Substitutions in an antibody Fv designed against a Paracoccus solute binding protein

The target was the transferrin-binding protein-like solute binding protein from Paracoccus, or possibly one domain of it: MGLLEDWENAPYTTVSQMPQTGTATYRGVAMYGEGEVLSSAEMQANFANDSISGRLHNFQAQNGTPISGEVAIRNGVITGAEYSATLAGQLSAAGERASVSGTAYGDFSGRQAEIVDGSISAQVETSYGTEYVSGEMILKR

The starting Fv had a heavy chain (HC) and a light chain (LC), each numbered sequentially, and residues without either label belong to the target: VH: QVKLQQSGAEFVKAGASVKLSCKTSGYTTTNYKIHWVKQSPGQGLEWIGEINNEDDDANYNQKFKGKATLTVDKSSSTAYMHLNSLTSEDSAVYYCTSRQHRKFSWGQGTTVTVSS VL: DIELTQSPLSLPVSLGDQASISCTSSQSSVEDNFLSIQHWYLQKPGQSPKLLIYTNSRRASGVPDRFSGSGSGTDFTLKISRVEAADLGIYFCSQIYKRFPTFGGGTKLEIK

Predicted complex (target, then binder):
Amino acid sequence: MGLLEDWENAPYTTVSQMPQTGTATYRGVAMYGEGEVLSSAEMQANFANDSISGRLHNFQAQNGTPISGEVAIRNGVITGAEYSATLAGQLSAAGERASVSGTAYGDFSGRQAEIVDGSISAQVETSYGTEYVSGEMILKR
Amino acid sequence: QVKLQQSGAEFVKAGASVKLSCKTSGYTTTNYKIHWVKQSPGQGLEWIGEINNEDDDANYNQKFKGKATLTVDKSSSTAYMHLNSLTSEDSAVYYCTSRQHRKFSWGQGTTVTVSS
Amino acid sequence: DIELTQSPLSLPVSLGDQASISCTSSQSSVEDNFLSIQHWYLQKPGQSPKLLIYTNSRRASGVPDRFSGSGSGTDFTLKISRVEAADLGIYFCSQIYKRFPTFGGGTKLEIK
């Protein structure tokens, strides 16, 4: 509720405003497609070495289908006030297994990098073939 | 509503320099990025670079390093692009664009015509 | 260095037709599973480009639902379910790879 509004009104973090030491944990939500699936999102940034990683978890299908498993956000690199990372994981829904791979890109927002966002591009492989999914996420510390 | 107003057309001789401007208004925050894009006749769009309006932090397409210099004047909310040593290959329409999260805006473009 | 190849370069249509425009990234099946994030723009004559689709499939504000984007990896498609006169112009795809935006060469949607 407030997170989306907070993000929309937050200025981008400048490079000079980015922390140079320490770590931060960001928690938020991700939406996939037109909202057919949601998840929780968590990321941890290490500003001393410009790394970022996390997970997408607690997937919720709008149609009520149970989804289990997680997708890791890994190999994330902070460059300036932006980041890129890869996605890798496994999900299961209604007895069907899905292998997930992909990319996330995003920006930090707020004068102290209080918010991080992400654009998600993912490939989902099942026994029925390959499906491509886009999403977006917003996280706050 | 975000608006980007670009400076008027430039008609210049080869070897000269030009400074294009992009005045912004309507942002709800104090910090956003301005991108510059070149559209040559018969060619598509080329990204020149970006600059953060708060602290003059510019990032360039390698092709345009040495050709273009991006600056901002925060007090007037105006971004600038300086193009040096102009040749006929620099004749193009130059756009400034901006993004604030889900909001995207383009300026109207500035035509630069370089004569021999 | 990423190149985007749009197909077709010119797409003549009748009003009311469905239209489909392809954009293929020169980024092959590169390891680390890079999947690009693409945008689509429409440029009408004498105007600046306007955003239609961002993040592969999401419509920009004010864009009608007859526009849809799909695909990922190297192959992306913009579809228009019922072409109207206001839809005519040049369509550009763009892709961000490692913070570097690249644009396709354009597809002209025009009346046959």

All structures and outcomes below are model predictions, and none was tested by experiment.

Variant 1. For binding to the target, T to N at HC position 29 was predicted to be inconsequential. In CDR-H1, the threonine had packed against N9 and P11, whereas the more polar asparagine only grazed P11. Losing that packing had no clear cost, which suggested that it contributed little. The starting design remained the baseline, the best design so far and the parent of the next variant.

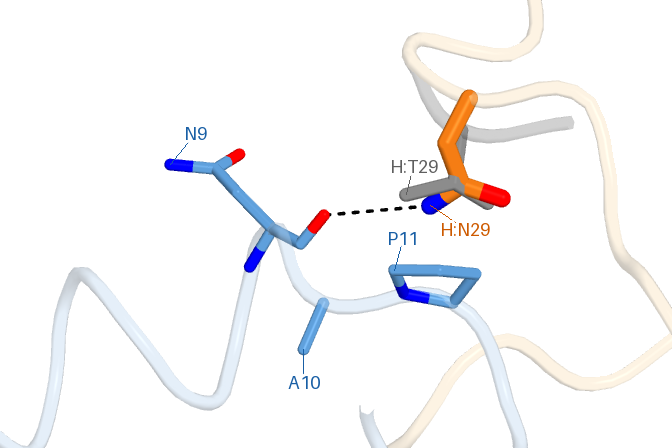
T to N at HC position 29 beside N9, A10 and P11, with the old side chain gray, the new one orange and target residues blue. Throughout, dashed lines are the polar contacts of just the one model drawn; the text goes by what most predictions agree on, which may be fewer bonds.

Variant 2. The predicted verdict on Q to K at HC position 100 was improved binding. This CDR-H3 glutamine had only brushed E8 and Y12, but the lysine hydrogen-bonded to the backbone of E8. That residue lies near the end of a short helix, where exposed carbonyl oxygens can suit a positive side chain. Elsewhere, HC R102 gained a hydrogen bond to S119, while HC T29 lost its packing on N9 and LC R58 its salt bridge to E136. The new bonds plausibly outweighed the losses, and this variant became the baseline.

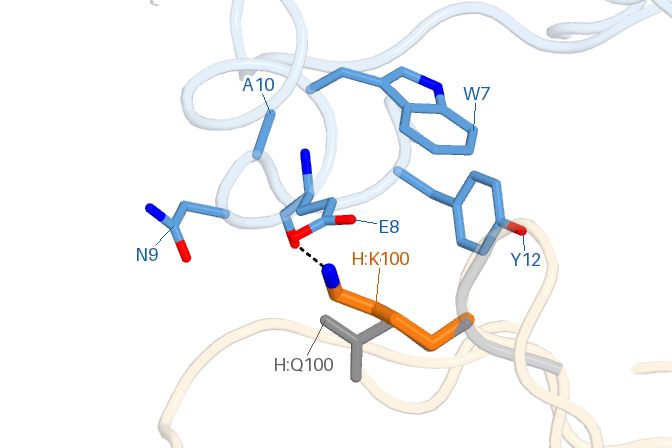
Q to K at HC position 100, with W7, E8, N9, A10 and Y12.

Variant 3. Regarding the target, the variant with I to N at LC position 37 was a worse predicted binder than the baseline. The CDR-L1 isoleucine had lain across Y105, S119 and S121 on the target's sheet, and asparagine kept only Y105. LC R99 also stopped packing on E82. New polar contacts from LC Y54 and LC R58 to E136 did not make up the difference. A branched hydrocarbon probably covered this patch better than an amide, which is costly to bury without a hydrogen-bond partner. Isoleucine was retained.

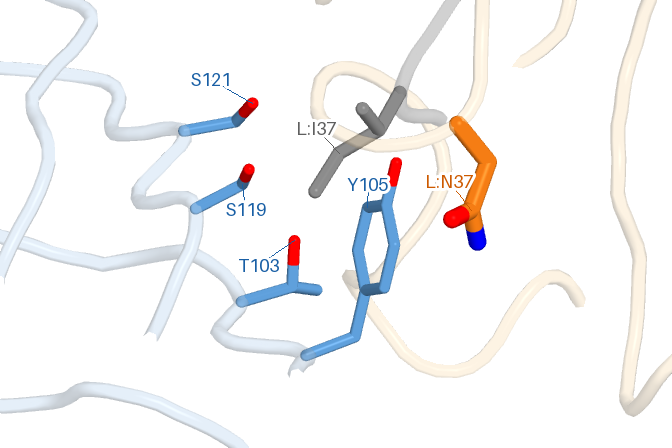
I to N at LC position 37, with T103, Y105, S119 and S121.

Variant 4. For binding to the target, L to F at LC position 35 made no appreciable predicted difference. The CDR-L1 leucine had packed on G102, S121, A122 and Q123. Phenylalanine kept G102 and Q123, traded the others for S101, and preserved the backbone hydrogen bond to T103. Farther away, HC K100 gained packing on Y12, and the hydrogen bonds from HC D55 to S16 and HC R99 to Y12 disappeared. Glycine leaves an open space on a strand, and either large hydrophobic side chain seemed able to cover it. The baseline kept its leucine.

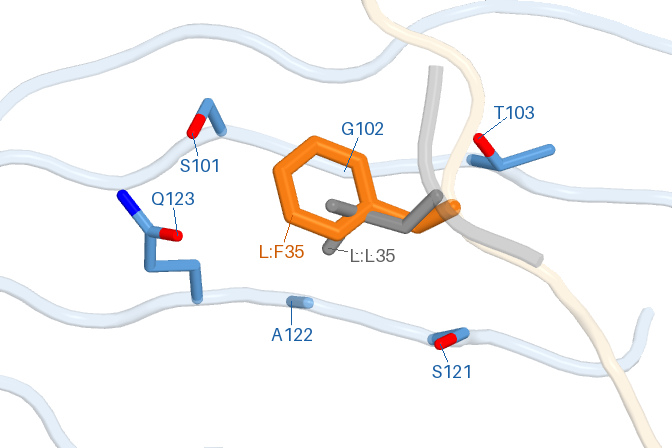
L to F at LC position 35, with S101, G102, T103, S121, A122 and Q123.

Variant 5. The predicted verdict on T to G at HC position 30, D to I at HC position 55 and D to Y at HC position 57 was greatly reduced binding. In the baseline, HC T30 of CDR-H1 had only skimmed P11. In CDR-H2, HC D55 had hydrogen-bonded to T14 and S16, and HC D57 had packed on V15 and bonded to its backbone. The variant could not be placed on the target with confidence, so its contacts were unknown. Aspartate suits the hydroxyls and backbone amides at the start of a helix, and larger, more hydrophobic replacements may have fitted poorly. No single substitution could be blamed, and none was kept.

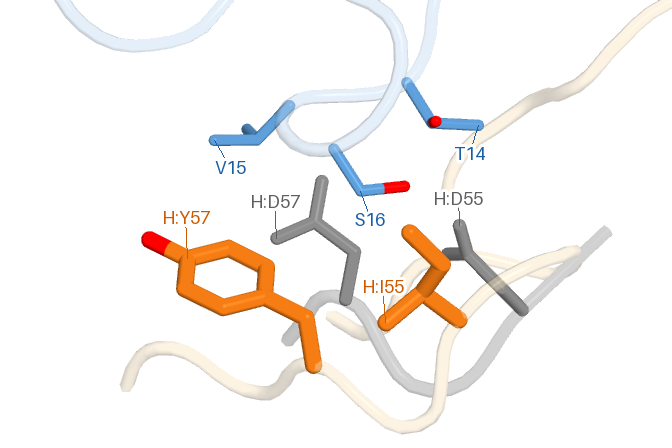
D to I at HC position 55 and D to Y at HC position 57 near T14, V15 and S16, with the variant laid onto the baseline's pose.

Variant 6. Regarding the target, the variant with N to K at HC position 52, S to T at LC position 36 and R to I at LC position 58 was about as good a predicted binder as the baseline. The Fv shifted on the target. In CDR-H2, HC K52 exchanged packing on T14 for packing on Y12 and E82, and formed salt bridges with E82 and D107. In CDR-L2, LC I58 packed on V133, giving up the arginine's hydrogen bond to the G33 backbone and its packing on S134 and E136. LC T36 in CDR-L1 lost the serine's faint touch on S121. Among other changes, HC N59 bonded to E82 and HC D55 let go of T14 and S16. Gains and losses apparently cancelled, and the baseline stood.

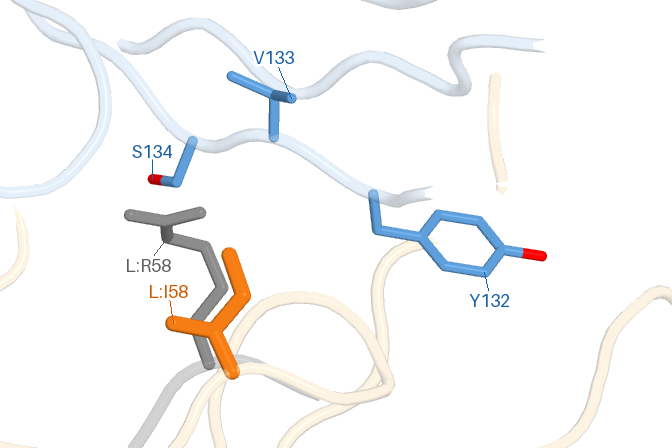
R to I at LC position 58 near Y132, V133 and S134, with the baseline laid onto the variant's pose.

Variant 7. For binding to the target, combining L to S at LC position 35, T to E at LC position 55 and S to N at LC position 57 was predicted to be harmful. The small, polar LC S35 held none of the leucine's contacts. In CDR-L2, LC E55 kept the threonine's packing and hydrogen bond at S119 and added a backbone bond to S121, while LC N57 lost the serine's bond to S134. HC N31 gained contacts with E8 and A10, but HC D55, HC R99 and HC R102 lost hydrogen bonds. Since phenylalanine had been tolerated at LC position 35, lost hydrophobic bulk was a reasonable but unproven explanation. All three substitutions were dropped.

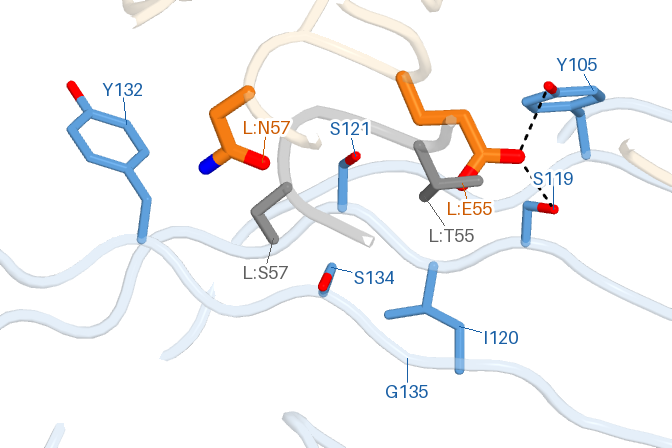
T to E at LC position 55 and S to N at LC position 57, with S119, S121, Y132 and S134.

Variant 8. The predicted verdict on R to Y at HC position 102 together with Y to N at LC position 54 was reduced binding. The CDR-H3 arginine had formed a salt bridge with E136 and a hydrogen bond with S119, whereas tyrosine merely packed on S119. LC position 54, in the framework, was only marginally in touch with E136 either way. Elsewhere, HC D55 and HC R99 lost hydrogen bonds and LC L35 lost Q123. Removing a positive charge from this acidic region was the likelier cause, although the framework substitution could have contributed. Neither was carried forward.

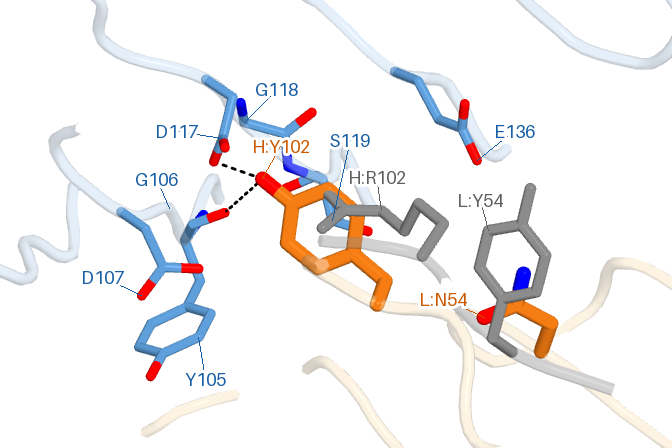
R to Y at HC position 102 and Y to N at LC position 54, with D107, D117, S119 and E136.

Variant 9. Regarding the target, the variant with F to Y at LC position 34 was predicted to bind about as well as the baseline. The CDR-L1 phenylalanine had scarcely reached T103, and tyrosine packed against it. The added hydroxyl found no hydrogen-bond partner on the target, which may explain why closer contact brought no clear benefit. Phenylalanine stayed.

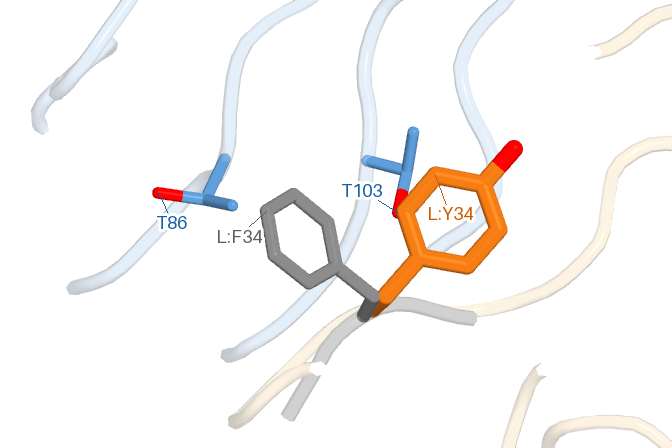
F to Y at LC position 34, with T86 and T103.

Variant 10. For binding to the target, N to R at HC position 31 with I to L at LC position 96 was predicted to be very harmful. The CDR-H1 asparagine had packed on P11 and Y12 and hydrogen-bonded to the Y12 backbone, and the CDR-L3 isoleucine had packed on Y105. No reliable arrangement of the complex emerged for the variant. A long, positive arginine might have crowded the loop or been repelled by nearby R111, but the differently branched leucine could not be ruled out. The baseline was unchanged.

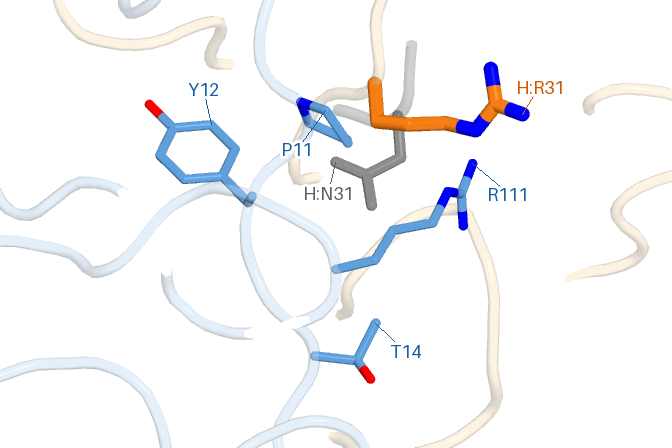
N to R at HC position 31, with P11, Y12, T14 and R111.

Variant 11. The predicted verdict on D to G at HC position 56, K to Q at HC position 100 and N to D at LC position 56 was reduced binding. HC position 56, in CDR-H2, had no lasting target contact before or after. HC Q100, a return to the starting residue, lost the bond to the E8 backbone. LC D56 in CDR-L2 kept the bond to S121 but brought negative charge toward an acidic target. Although LC R58 regained its salt bridge to E136, HC K33 lost Y12 and D107, and HC D55 lost packing on T14. The reversal agreed with variant 2, but the other substitutions may have shared the cost, and the set was discarded.

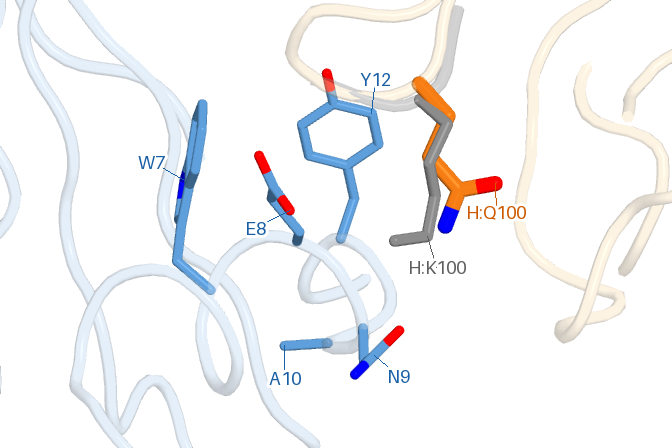
K to Q at HC position 100, with W7, E8, N9, A10 and Y12.

Variant 12. Regarding the target, the variant with N to G at HC position 31, K to Q at HC position 100 and D to E at LC position 32 was a better predicted binder than the baseline. HC G31 gave up the asparagine's packing on P11 and Y12 and formed a backbone-to-backbone hydrogen bond with Y12, and HC N52 also bonded to the Y12 backbone. HC Q100 again lost the bond to E8, and HC R102 lost its bond to S119. In CDR-L1, the aspartate had grazed R74, N75 and T86, while LC E32 made no consistent contact. Glycine may have let the heavy chain settle closer to the target's loop, though its effect was not isolated. All three substitutions entered the baseline, showing that lysine at HC position 100 was dispensable in this setting.

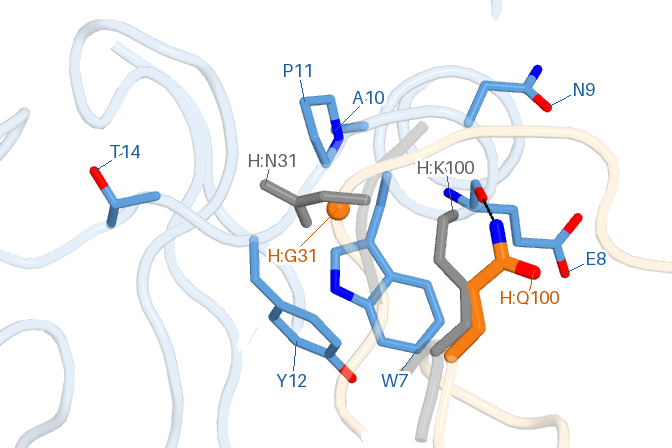
N to G at HC position 31 and K to Q at HC position 100, with E8, A10, P11, Y12 and T14.

Variant 13. For binding to the target, N to K at LC position 33 was predicted to be inconsequential. The CDR-L1 asparagine had lightly touched R74, T86, S101, G102 and T103, and lysine was similarly loose against T86, G102 and T103. With no acidic partner among these, the new charge probably had little to offer. It was not adopted.

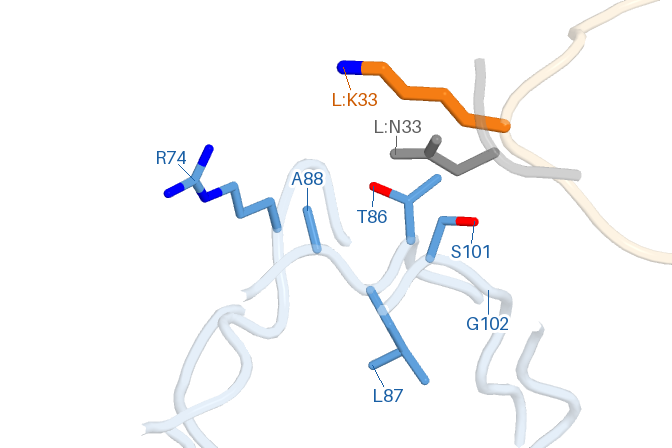
N to K at LC position 33, with R74, T86, S101 and G102.

Variant 14. The predicted verdict on R to Q at HC position 99 with H to K at HC position 101 was improved binding. Both lie in CDR-H3. The arginine had hydrogen-bonded to Y12 and formed a salt bridge with D107, whereas glutamine only brushed Y12. The lysine preserved the histidine's packing on W7, E8 and Y12, its bond to the A10 backbone and its own backbone's bond to Y12. It lost the histidine's other bonds to W7 and Y12 but reached S109. Lysine's chain can lie against aromatic rings while its tip finds a polar partner, and moving the positive charge may have suited this site. Still, the contacts alone did not explain the gain. Both substitutions joined the baseline.

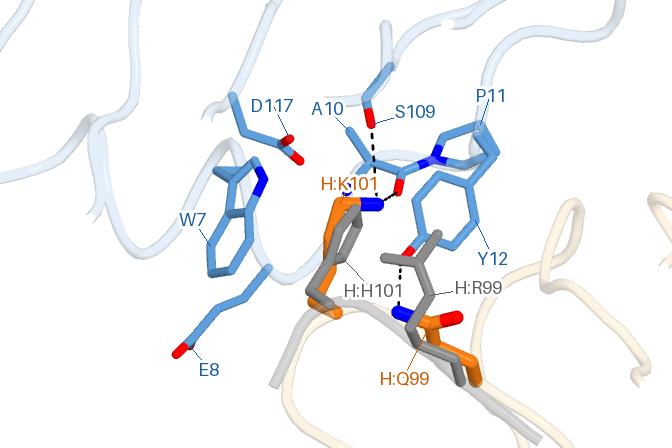
R to Q at HC position 99 and H to K at HC position 101, with W7, E8, A10, Y12 and S109.

Variant 15. Regarding the target, the variant with L to F at LC position 35, now made on the newer baseline, was about as good a predicted binder as its parent. As in variant 4, the ring packed on S101, G102 and Q123, gave up S121 and A122, and left the backbone bond to T103 intact. The repeat supported the idea that either hydrophobic shape served here. Leucine was kept.

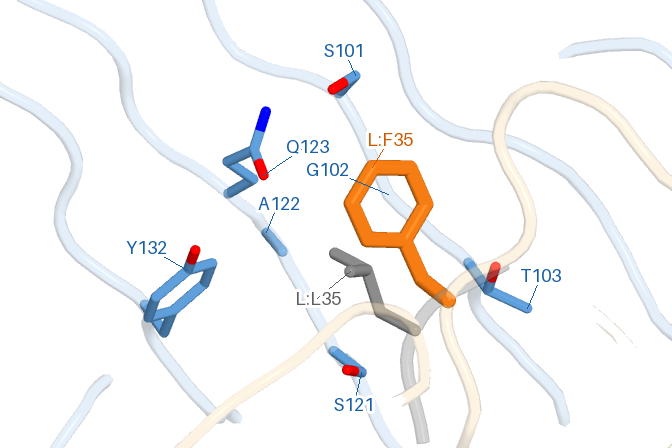
L to F at LC position 35, with S101, G102, T103, S121, A122 and Q123.

Variant 16. For binding to the target, E to L at HC position 50 with E to D at LC position 32 was predicted to make little difference. The CDR-H2 glutamate had sat close to the like-charged E82, and leucine removed that pairing while making only slight contact. Neither acid at LC position 32 engaged the target steadily. The repulsion may have been mild, perhaps because HC K33 and LC R99 already paired with E82. The baseline stood.

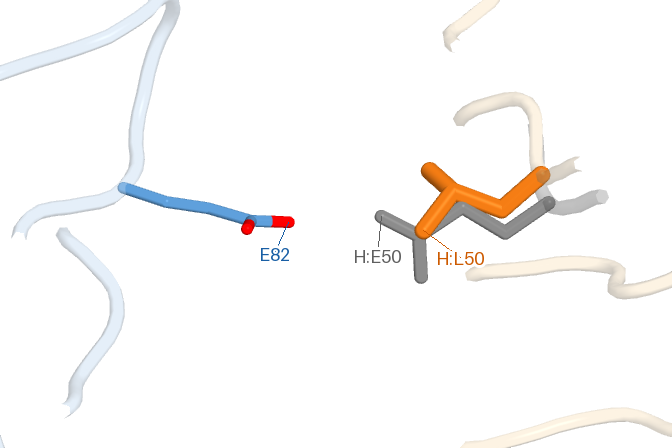
E to L at HC position 50, beside E82.

The best design overall was variant 14, predicted to bind far better than the start and modelled with a confident interface. It differed by N to G at HC position 31, R to Q at HC position 99, H to K at HC position 101 and D to E at LC position 32, with HC position 100 back at glutamine.

Its sequence was: VH: QVKLQQSGAEFVKAGASVKLSCKTSGYTTTGYKIHWVKQSPGQGLEWIGEINNEDDDANYNQKFKGKATLTVDKSSSTAYMHLNSLTSEDSAVYYCTSQQKRKFSWGQGTTVTVSS VL: DIELTQSPLSLPVSLGDQASISCTSSQSSVEENFLSIQHWYLQKPGQSPKLLIYTNSRRASGVPDRFSGSGSGTDFTLKISRVEAADLGIYFCSQIYKRFPTFGGGTKLEIK

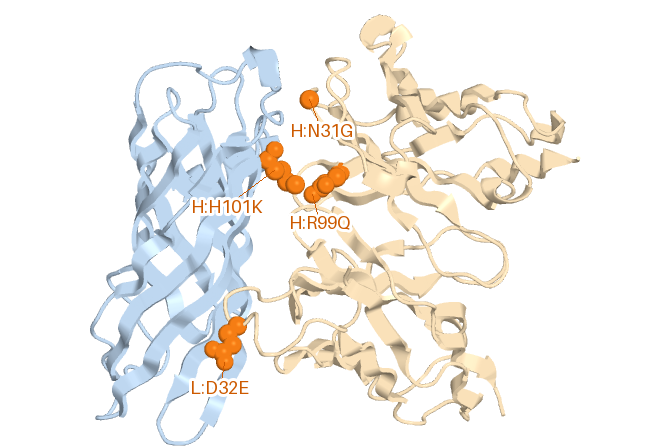
The final complex, with the target pale blue, the Fv pale orange and the side chains that differ from the start as orange spheres.

Taken together, the predictions favored a close fit to the target's helix and loop from W7 to V15, with hydrogen bonds to its exposed backbone. In the best design, HC G31 and HC N52 bonded to the Y12 backbone, HC Q100 bonded to those of E8 and A10, and HC K101 lay against W7, E8 and Y12. Glycine at HC position 31 and lysine at HC position 101 each arrived with other substitutions, so the evidence supported them as parts of those combinations.

On the sheet, the predictions favored hydrophobic cover: isoleucine at LC position 37 over Y105, S119 and S121, and leucine or phenylalanine at LC position 35 over G102 and Q123. The target's acids were met by positive side chains, with HC K33 at E82 and D107, LC R99 at E82, HC R102 at E8 and E136, and LC R58 at E136. Not every charge seemed essential, since HC R99 and LC R58 were each replaced in combination without a net predicted loss. The substitutions tried at HC positions 29 and 50 and LC positions 32 to 34 suggested room for variation there.

The clearest single substitution to avoid was the polar asparagine at LC position 37. Variants tested only in combination also argued for caution with a small polar residue at LC position 35, loss of the charge at HC position 102, arginine at HC position 31, and bulky hydrophobic replacements for the aspartates at HC positions 55 and 57.